# Tuning a minibinder for a ribbon-helix-helix protein

The target is a ribbon-helix-helix domain-containing protein from Rhodospirillales, and this sequence may cover just one domain of it.

Target sequence: MSSKEKSGLVSRNVTIGAHRTSIRLEPDMWNALRDICRREHVTIHDIATVVSVRKASGSSLPAAMRVFVMAYFRMAATEEGHSLAGHGPGGAYMFSLAEKRSEEQDNADFAPLGGNEKLSARK

Starting 76-residue minibinder: SEDEERRRRSPLLRMLIANLKEAMEGGESEDAEVLYRAIVKSARRRGLNSSVVREARRDYEEFRERMRREREEEGQ

The site is mostly helical. It mixes nonpolar target residues (V42, I47, V50, V53, F68, M75) with charged ones (E40, D46, R54), and the binder faces it mainly with helices 2 and 3.

Every structure and outcome here comes from computation, not measurement. Mutations are always in the binder, and each variant is built on and compared with the incumbent, the best design so far.

## E22D+S42A

E22D+S42A would impair recognition of the target. True?

Result: Not true; predicted recognition improves, and both mutations carry forward.

In helix 2, the shorter D22 keeps the salt bridge to target R54 and adds one to target K118. In helix 3, position 42 goes from grazing target E40 to grazing V42. The added charge pairing may help, though neither mutation is tested alone.

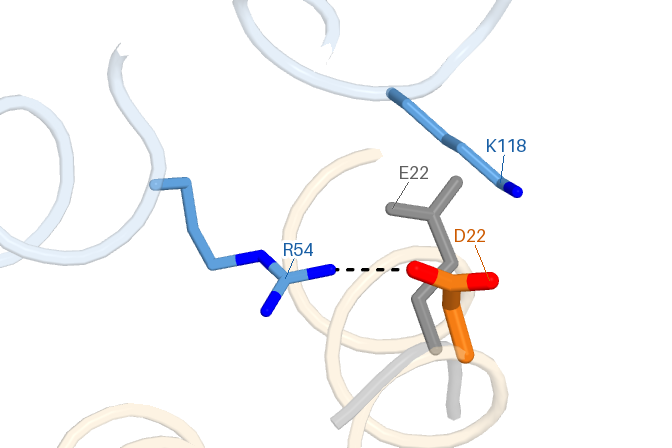
E22D with target R54 and K118, showing the old side chain in gray, the new in orange and target residues in blue. Only one of the repeated predictions is pictured each time, with dashes for its possible hydrogen bonds; the discussion ignores those that don't recur across predictions.

## S10E+D31F

Is S10E+D31F predicted to strengthen or weaken binding?

Result: Predicted to weaken it sharply.

No reliable bound structure emerges. Binder S10, in a loop, hydrogen-bonds to target E40, so a glutamate there could be repelled. D31F removes a helix 3 salt bridge to target R54.

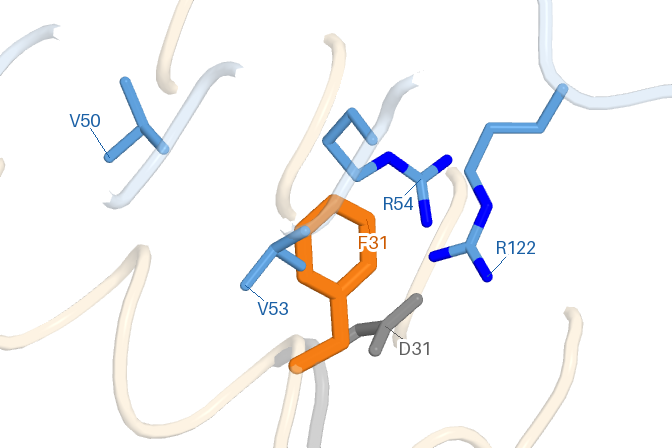
Overlay of D31F with target V50, V53 and R54.

## E5R+K41A

Does E5R+K41A tend to improve or spoil binding?

Result: It is predicted to spoil it badly.

The binder has no convincing placement. Its E5, in helix 1, has no steady contact, but K41 in helix 3 forms a salt bridge with target D46. Alanine cannot pair with that acid, making K41A the likelier cause.

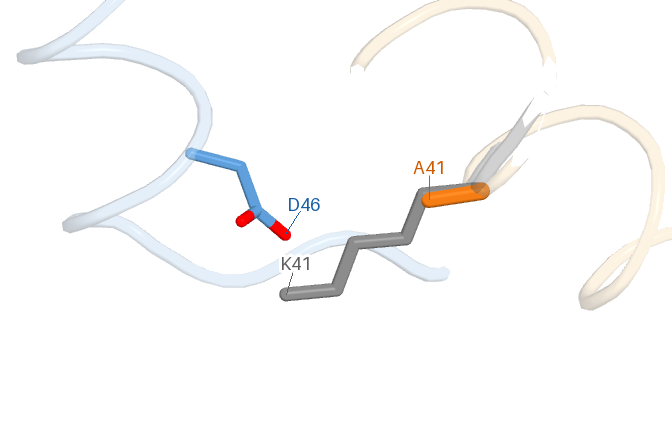
Overlay of K41A with target D46.

## I17T+S51E

Would I17T+S51E impair recognition?

Result: No; modelled recognition improves, and this becomes the incumbent.

Neither position, in helices 2 and 4 respectively, steadily touches the target before or after. The binder shifts its pose, but the contacts do not explain the gain.

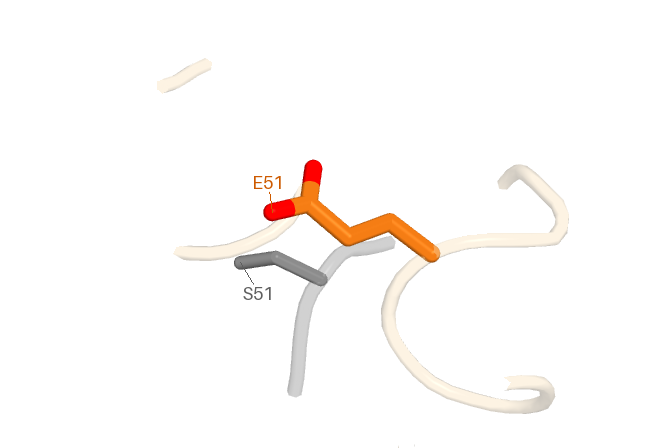
Overlay of S51E, with no target residue close enough to draw.

## D3P+E30H+R45G

Should we expect stronger or weaker binding from D3P+E30H+R45G?

Result: Stronger predicted binding, so all three mutations stay.

Position 3, in helix 1, remains out of contact. In helix 3, H30 newly brushes target V53, while G45 only skims target H41, where the arginine used to rest. The pose moves too. That arginine appears dispensable, but the source of the gain is unclear.

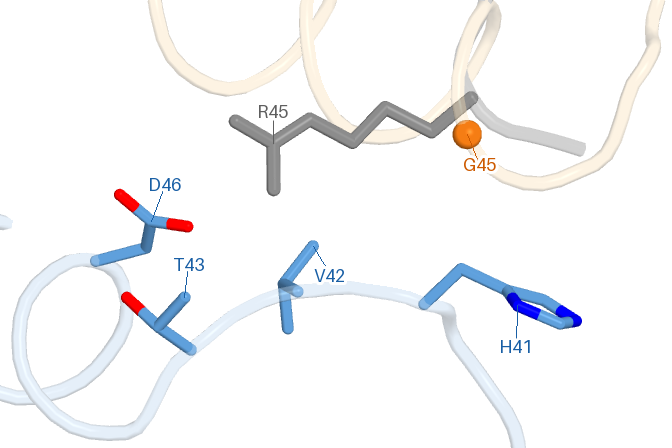
R45G with target H41, V42, T43 and D46.

## L16R+N19H

Does L16R+N19H help or harm binding?

Result: It does severe harm in the prediction.

No dependable complex is found. In helix 2, L16 rests against target V50 and N19 hydrogen-bonds to target R54. Arginine puts a charge against a nonpolar surface, and histidine may not preserve the hydrogen bond.

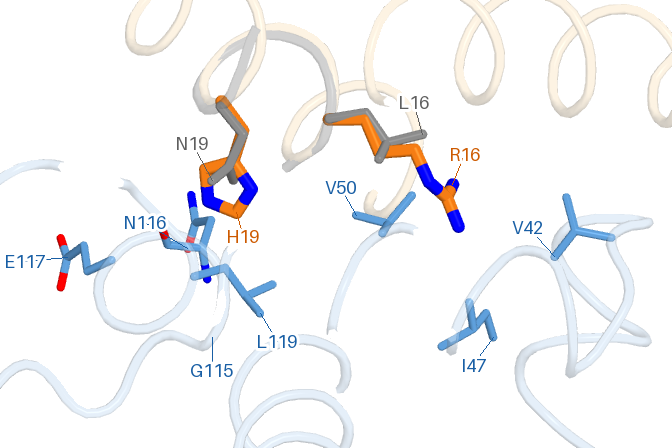
Overlay of L16R+N19H with target residues including V42, I47 and V50.

## M15N+N19Y+G45L

M15N+N19Y+G45L would impair recognition. True?

Result: True; predicted recognition drops steeply.

The binding mode becomes uncertain. Binder M15, in helix 2, lies against target F68, A71, Y72 and M75, a hydrophobic patch that short, polar asparagine probably covers poorly. The variant also adds bulk at position 19, by target R54, and at 45, by target H41, so the blame may be shared.

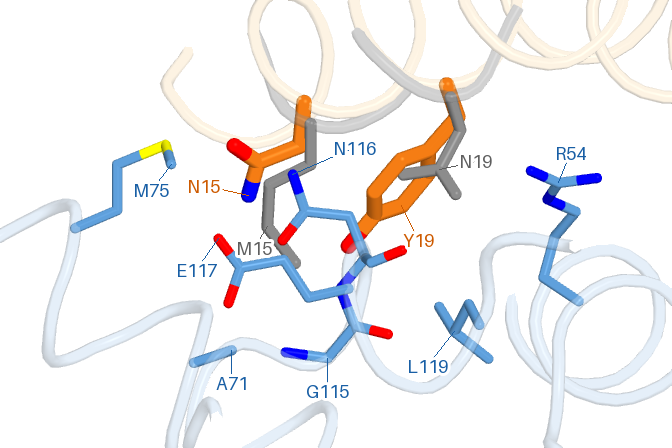
Overlay of M15N+N19Y with target residues including R54, A71 and M75.

## R8L+M15A

Is R8L+M15A predicted to strengthen or weaken binding?

Result: Predicted to weaken it greatly.

The model settles on no trustworthy pose. Binder R8, in helix 1, only grazes target E80, so suspicion falls on M15A. Alanine is nonpolar, but probably too short to cover the patch around target F68 and Y72.

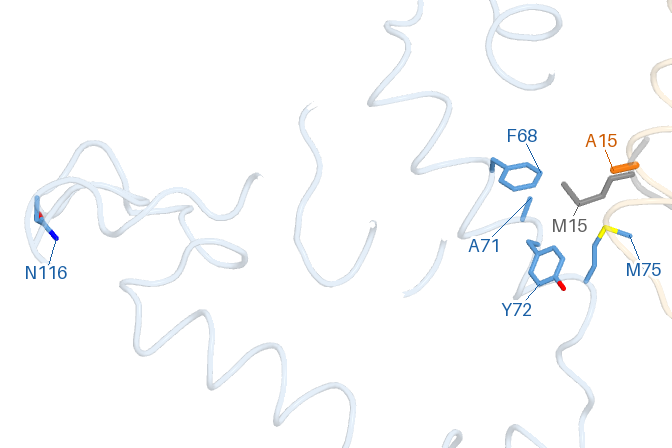
M15A with target F68, A71, Y72 and M75.

## P11F+L35F

Does P11F+L35F tend to improve or spoil binding?

Result: Computed binding is much worse.

Binder P11 sits against target Y72, M75 and A76, and L35 against target R54. With phenylalanines there, no reliable arrangement appears. The rings may crowd these contacts, and losing proline could alter the start of helix 2.

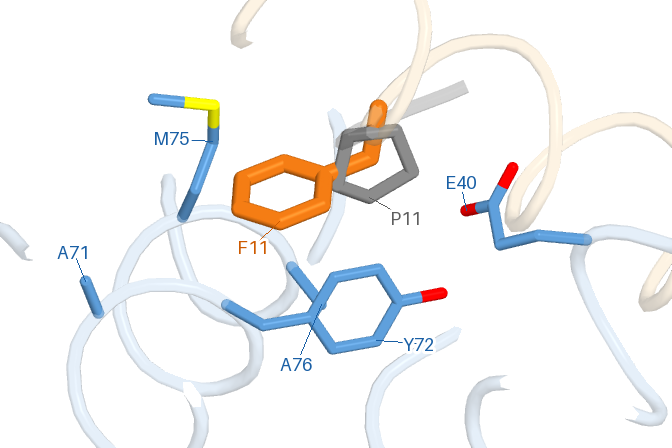
Overlay of P11F with target residues including Y72, M75 and A76.

## L12K+R46N

Would L12K+R46N impair recognition?

Result: Yes, and heavily, according to the prediction.

The binder cannot be placed with confidence. Its L12, in helix 2, nestles against target E40, V42 and F68, where lysine would bring charge into a largely nonpolar pocket. In helix 3, R46N gives up a salt bridge to target E40 and probably a hydrogen bond to the target's R39 backbone. Either could be costly.

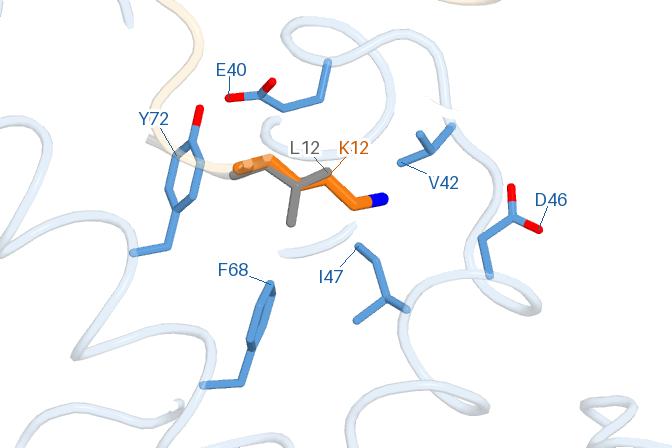
Overlay of L12K with target residues including E40, V42 and F68.

## A56L+Q76L

Does A56L+Q76L strengthen or weaken predicted binding?

Result: Neither; predicted binding stays about the same, and the incumbent stands.

Position 56 in helix 4 and position 76 at the binder's tail make no steady target contact either way. The pose shifts, but the leucines add no direct packing.

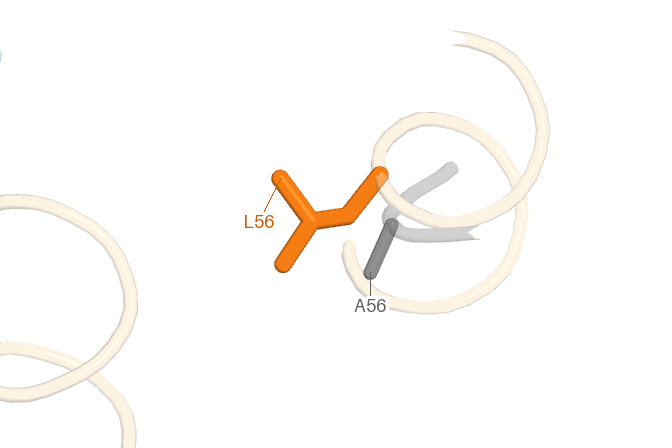
Overlay of A56L, with no target residue near enough to show.

## L16V+E28W

Is L16V+E28W likely to improve or spoil binding?

Result: It is expected to spoil it considerably.

The shorter V16 hardly reaches target V50, and loop position 28 has no steady contact before or after. Binder N19 now leans on target R54 without its hydrogen bond, V34 loses target V50, and R46 loses target H41. As with L16R, poorer nonpolar coverage of V50 is a plausible cause.

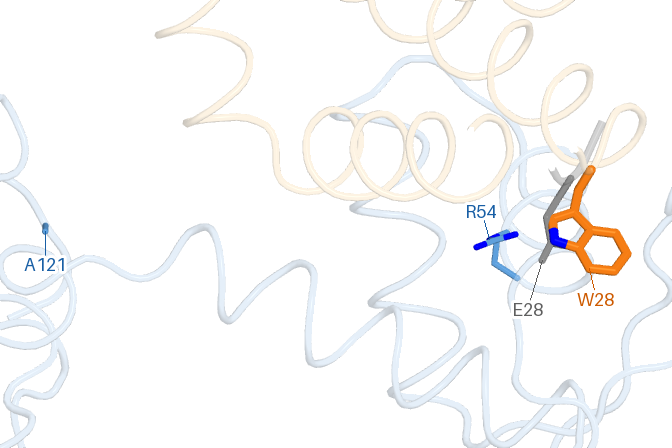
E28W with target R54 and A121.

## L12F+N19F

L12F+N19F would impair recognition. True?

Result: Not true; predicted recognition holds roughly steady, and neither mutation is kept.

F12 loses leucine's backbone hydrogen bond to target E40 but adds contact with target I47. F19 trades the hydrogen bond to target R54 for packing against V50 and R54. As the pose shifts, binder L35 gains target V53, V34 loses target T49 and V50, and R46 loses its bond to the target's R39 backbone.

Gains and losses may cancel. Evidently position 19 can take a ring, at least in this pairing.

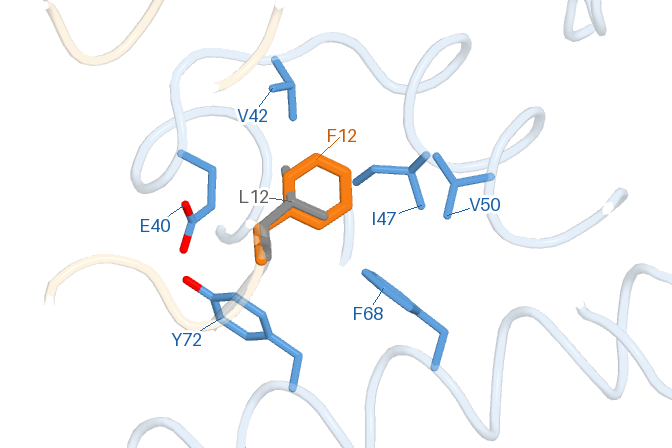
Overlay of L12F with target residues including E40, V42, I47 and F68.

## P11V+M15K

Is P11V+M15K predicted to strengthen or weaken binding?

Result: Predicted to weaken it drastically.

No credible pose is found. Both positions face target Y72 and M75. Lysine has methionine's reach but a charged tip, which likely suits this hydrophobic patch poorly. Losing the proline ring may also contribute.

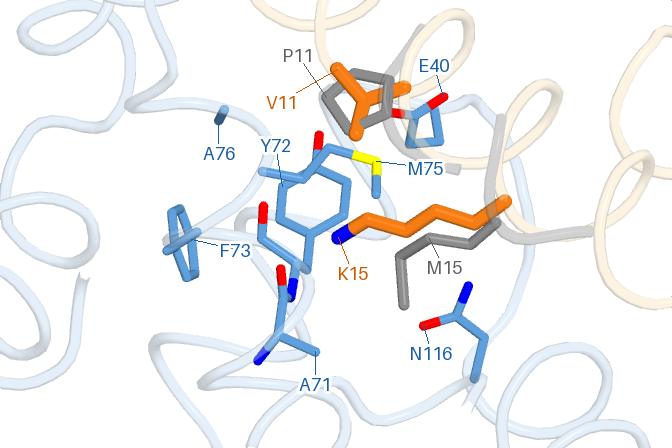
Overlay of P11V+M15K with target residues including Y72, M75 and A76.

## R14M+V34S

Does R14M+V34S help or harm binding?

Result: Modelled binding suffers greatly.

The complex is left uncertain. Binder R14, in helix 2, lies against target M75, a contact methionine could plausibly keep. V34, in helix 3, covers target T49, V50 and V53, so small, polar serine looks the more disruptive change.

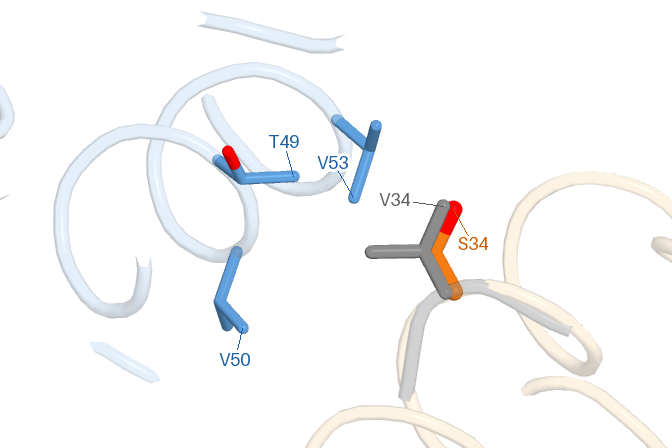
Overlay of V34S with target T49, V50 and V53.

## L12Y+A38E

Would L12Y+A38E impair recognition?

Result: Yes; predicted recognition falls a long way.

Y12 touches the same target residues as F12 did, again without the backbone hydrogen bond. In helix 3, A38 only brushes target V50, whereas E38 presses against it and brings a negative charge close to target D46. The pose shifts, binder V34 loses target T49 and V50, and K41 stops packing against target D46. Charge repulsion is a likely cause, though tyrosine's hydroxyl may also fit poorly.

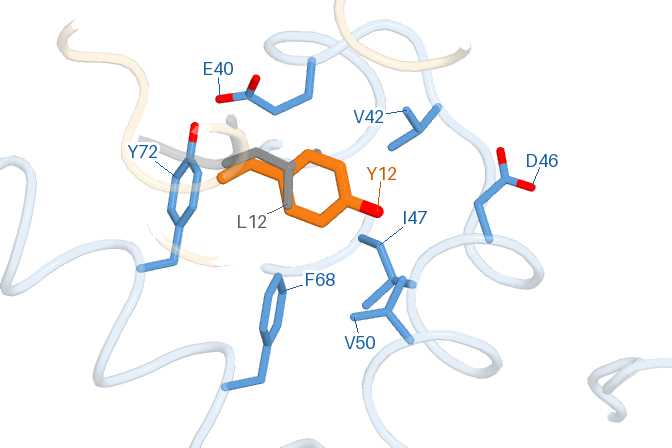
L12Y with target residues including E40, V42, I47 and F68.

## R7F+Q76L

Should we expect stronger or weaker binding from R7F+Q76L?

Result: Stronger predicted binding, making this the new incumbent.

Neither position 7, in helix 1, nor the tail steadily contacts the target before or after. Elsewhere, binder L12 gains target I47, K41 loses its packing on target D46 but keeps the salt bridge, and R46 loses its bond to the target's R39 backbone. Any benefit seems indirect. Q76L made little difference alongside A56L, which hints at R7F without isolating it.

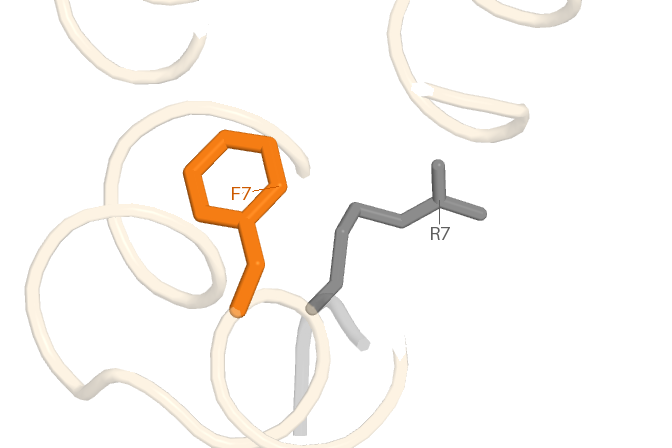
Overlay of R7F, with no target residue close enough to draw.

## S10H+V34Y

Does S10H+V34Y tend to improve or spoil binding?

Result: It is predicted to spoil it severely.

No well-defined pose results. Histidine may be unable to copy serine's hydrogen bond to target E40, and tyrosine is probably too large for valine's seat against target T49, V50 and V53.

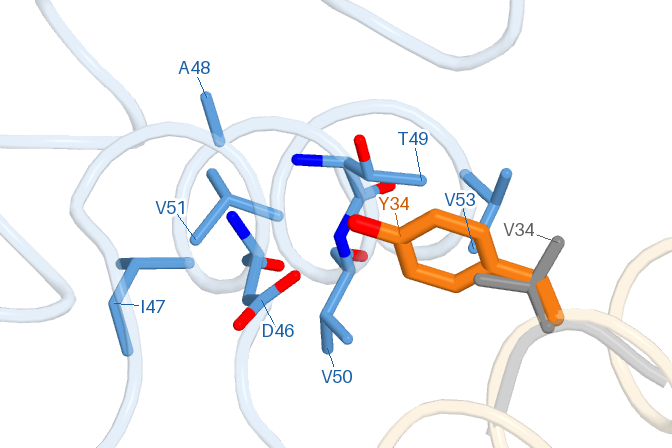
Overlay of V34Y with target residues including T49, V50 and V53.

## D31E+A38K

D31E+A38K would impair recognition. True?

Result: True; predicted recognition is far poorer.

The binder lacks a reliable placement. D31E keeps the charge that pairs with target R54 but lengthens the side chain. A38K puts a long, charged residue beside target V50. Since both charges at position 38 appear in much weaker variants, tight space or nonpolar surroundings may matter more than the sign.

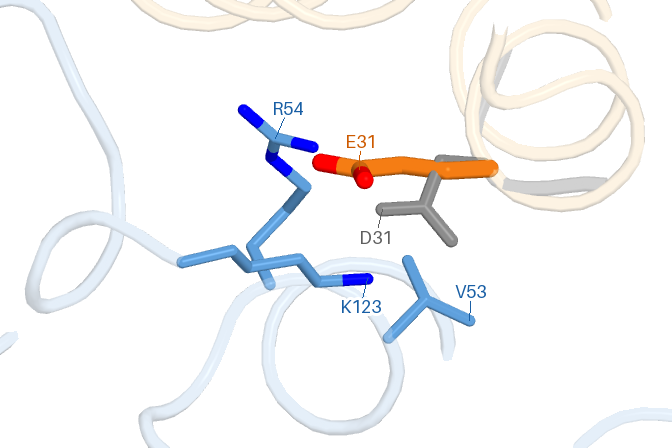
Overlay of D31E with target V53, R54 and K123.

## The best design

The best design carries D3P+R7F+I17T+E22D+E30H+S42A+R45G+S51E+Q76L. Its predicted binding is far better than the starting design's, with a confidently modelled interface.

Final sequence: SEPEERFRRSPLLRMLTANLKDAMEGGESHDAEVLYRAIVKAARGRGLNSEVVREARRDYEEFRERMRREREEEGL

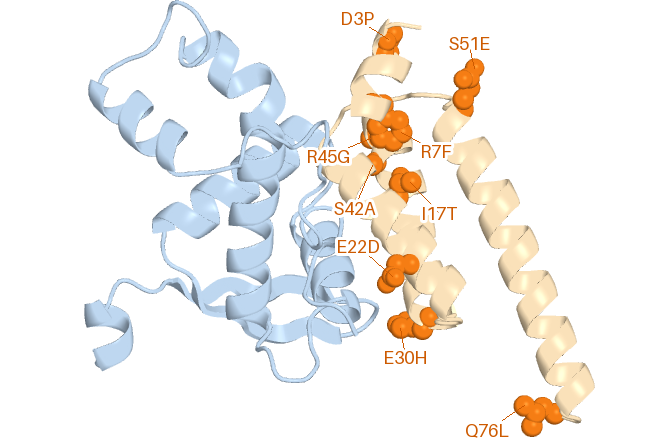
The whole final complex, with the target in pale blue, the binder in pale orange and side chains that differ from the start as orange spheres.

## What this target wants

Mutations always come in groups here, so preferences at single positions are inferences.

The predictions favor a well-fitted hydrophobic center. Binder M15 supplies a long, uncharged side chain for target F68, Y72 and M75, with compact P11 beside it. L12 fills the pocket by target V42, I47 and F68, L16 reaches target V50, and medium-sized V34 covers target T49, V50 and V53. Phenylalanines at 12 and 19 are tolerated together but bring no clear gain.

Around that center, they favor complementary polar groups: binder S10 and R46 for target E40, K41 for target D46, and N19, D22 and D31 for target R54, which L35 also rests against.

They disfavor shortening or charging positions 15 and 16, lysine at 12, large rings at 11 or 34, long charged residues at 38, and acids beside the target's acids. The predicted gains all come from mutations at the rim or away from the interface, with the hydrophobic center left intact.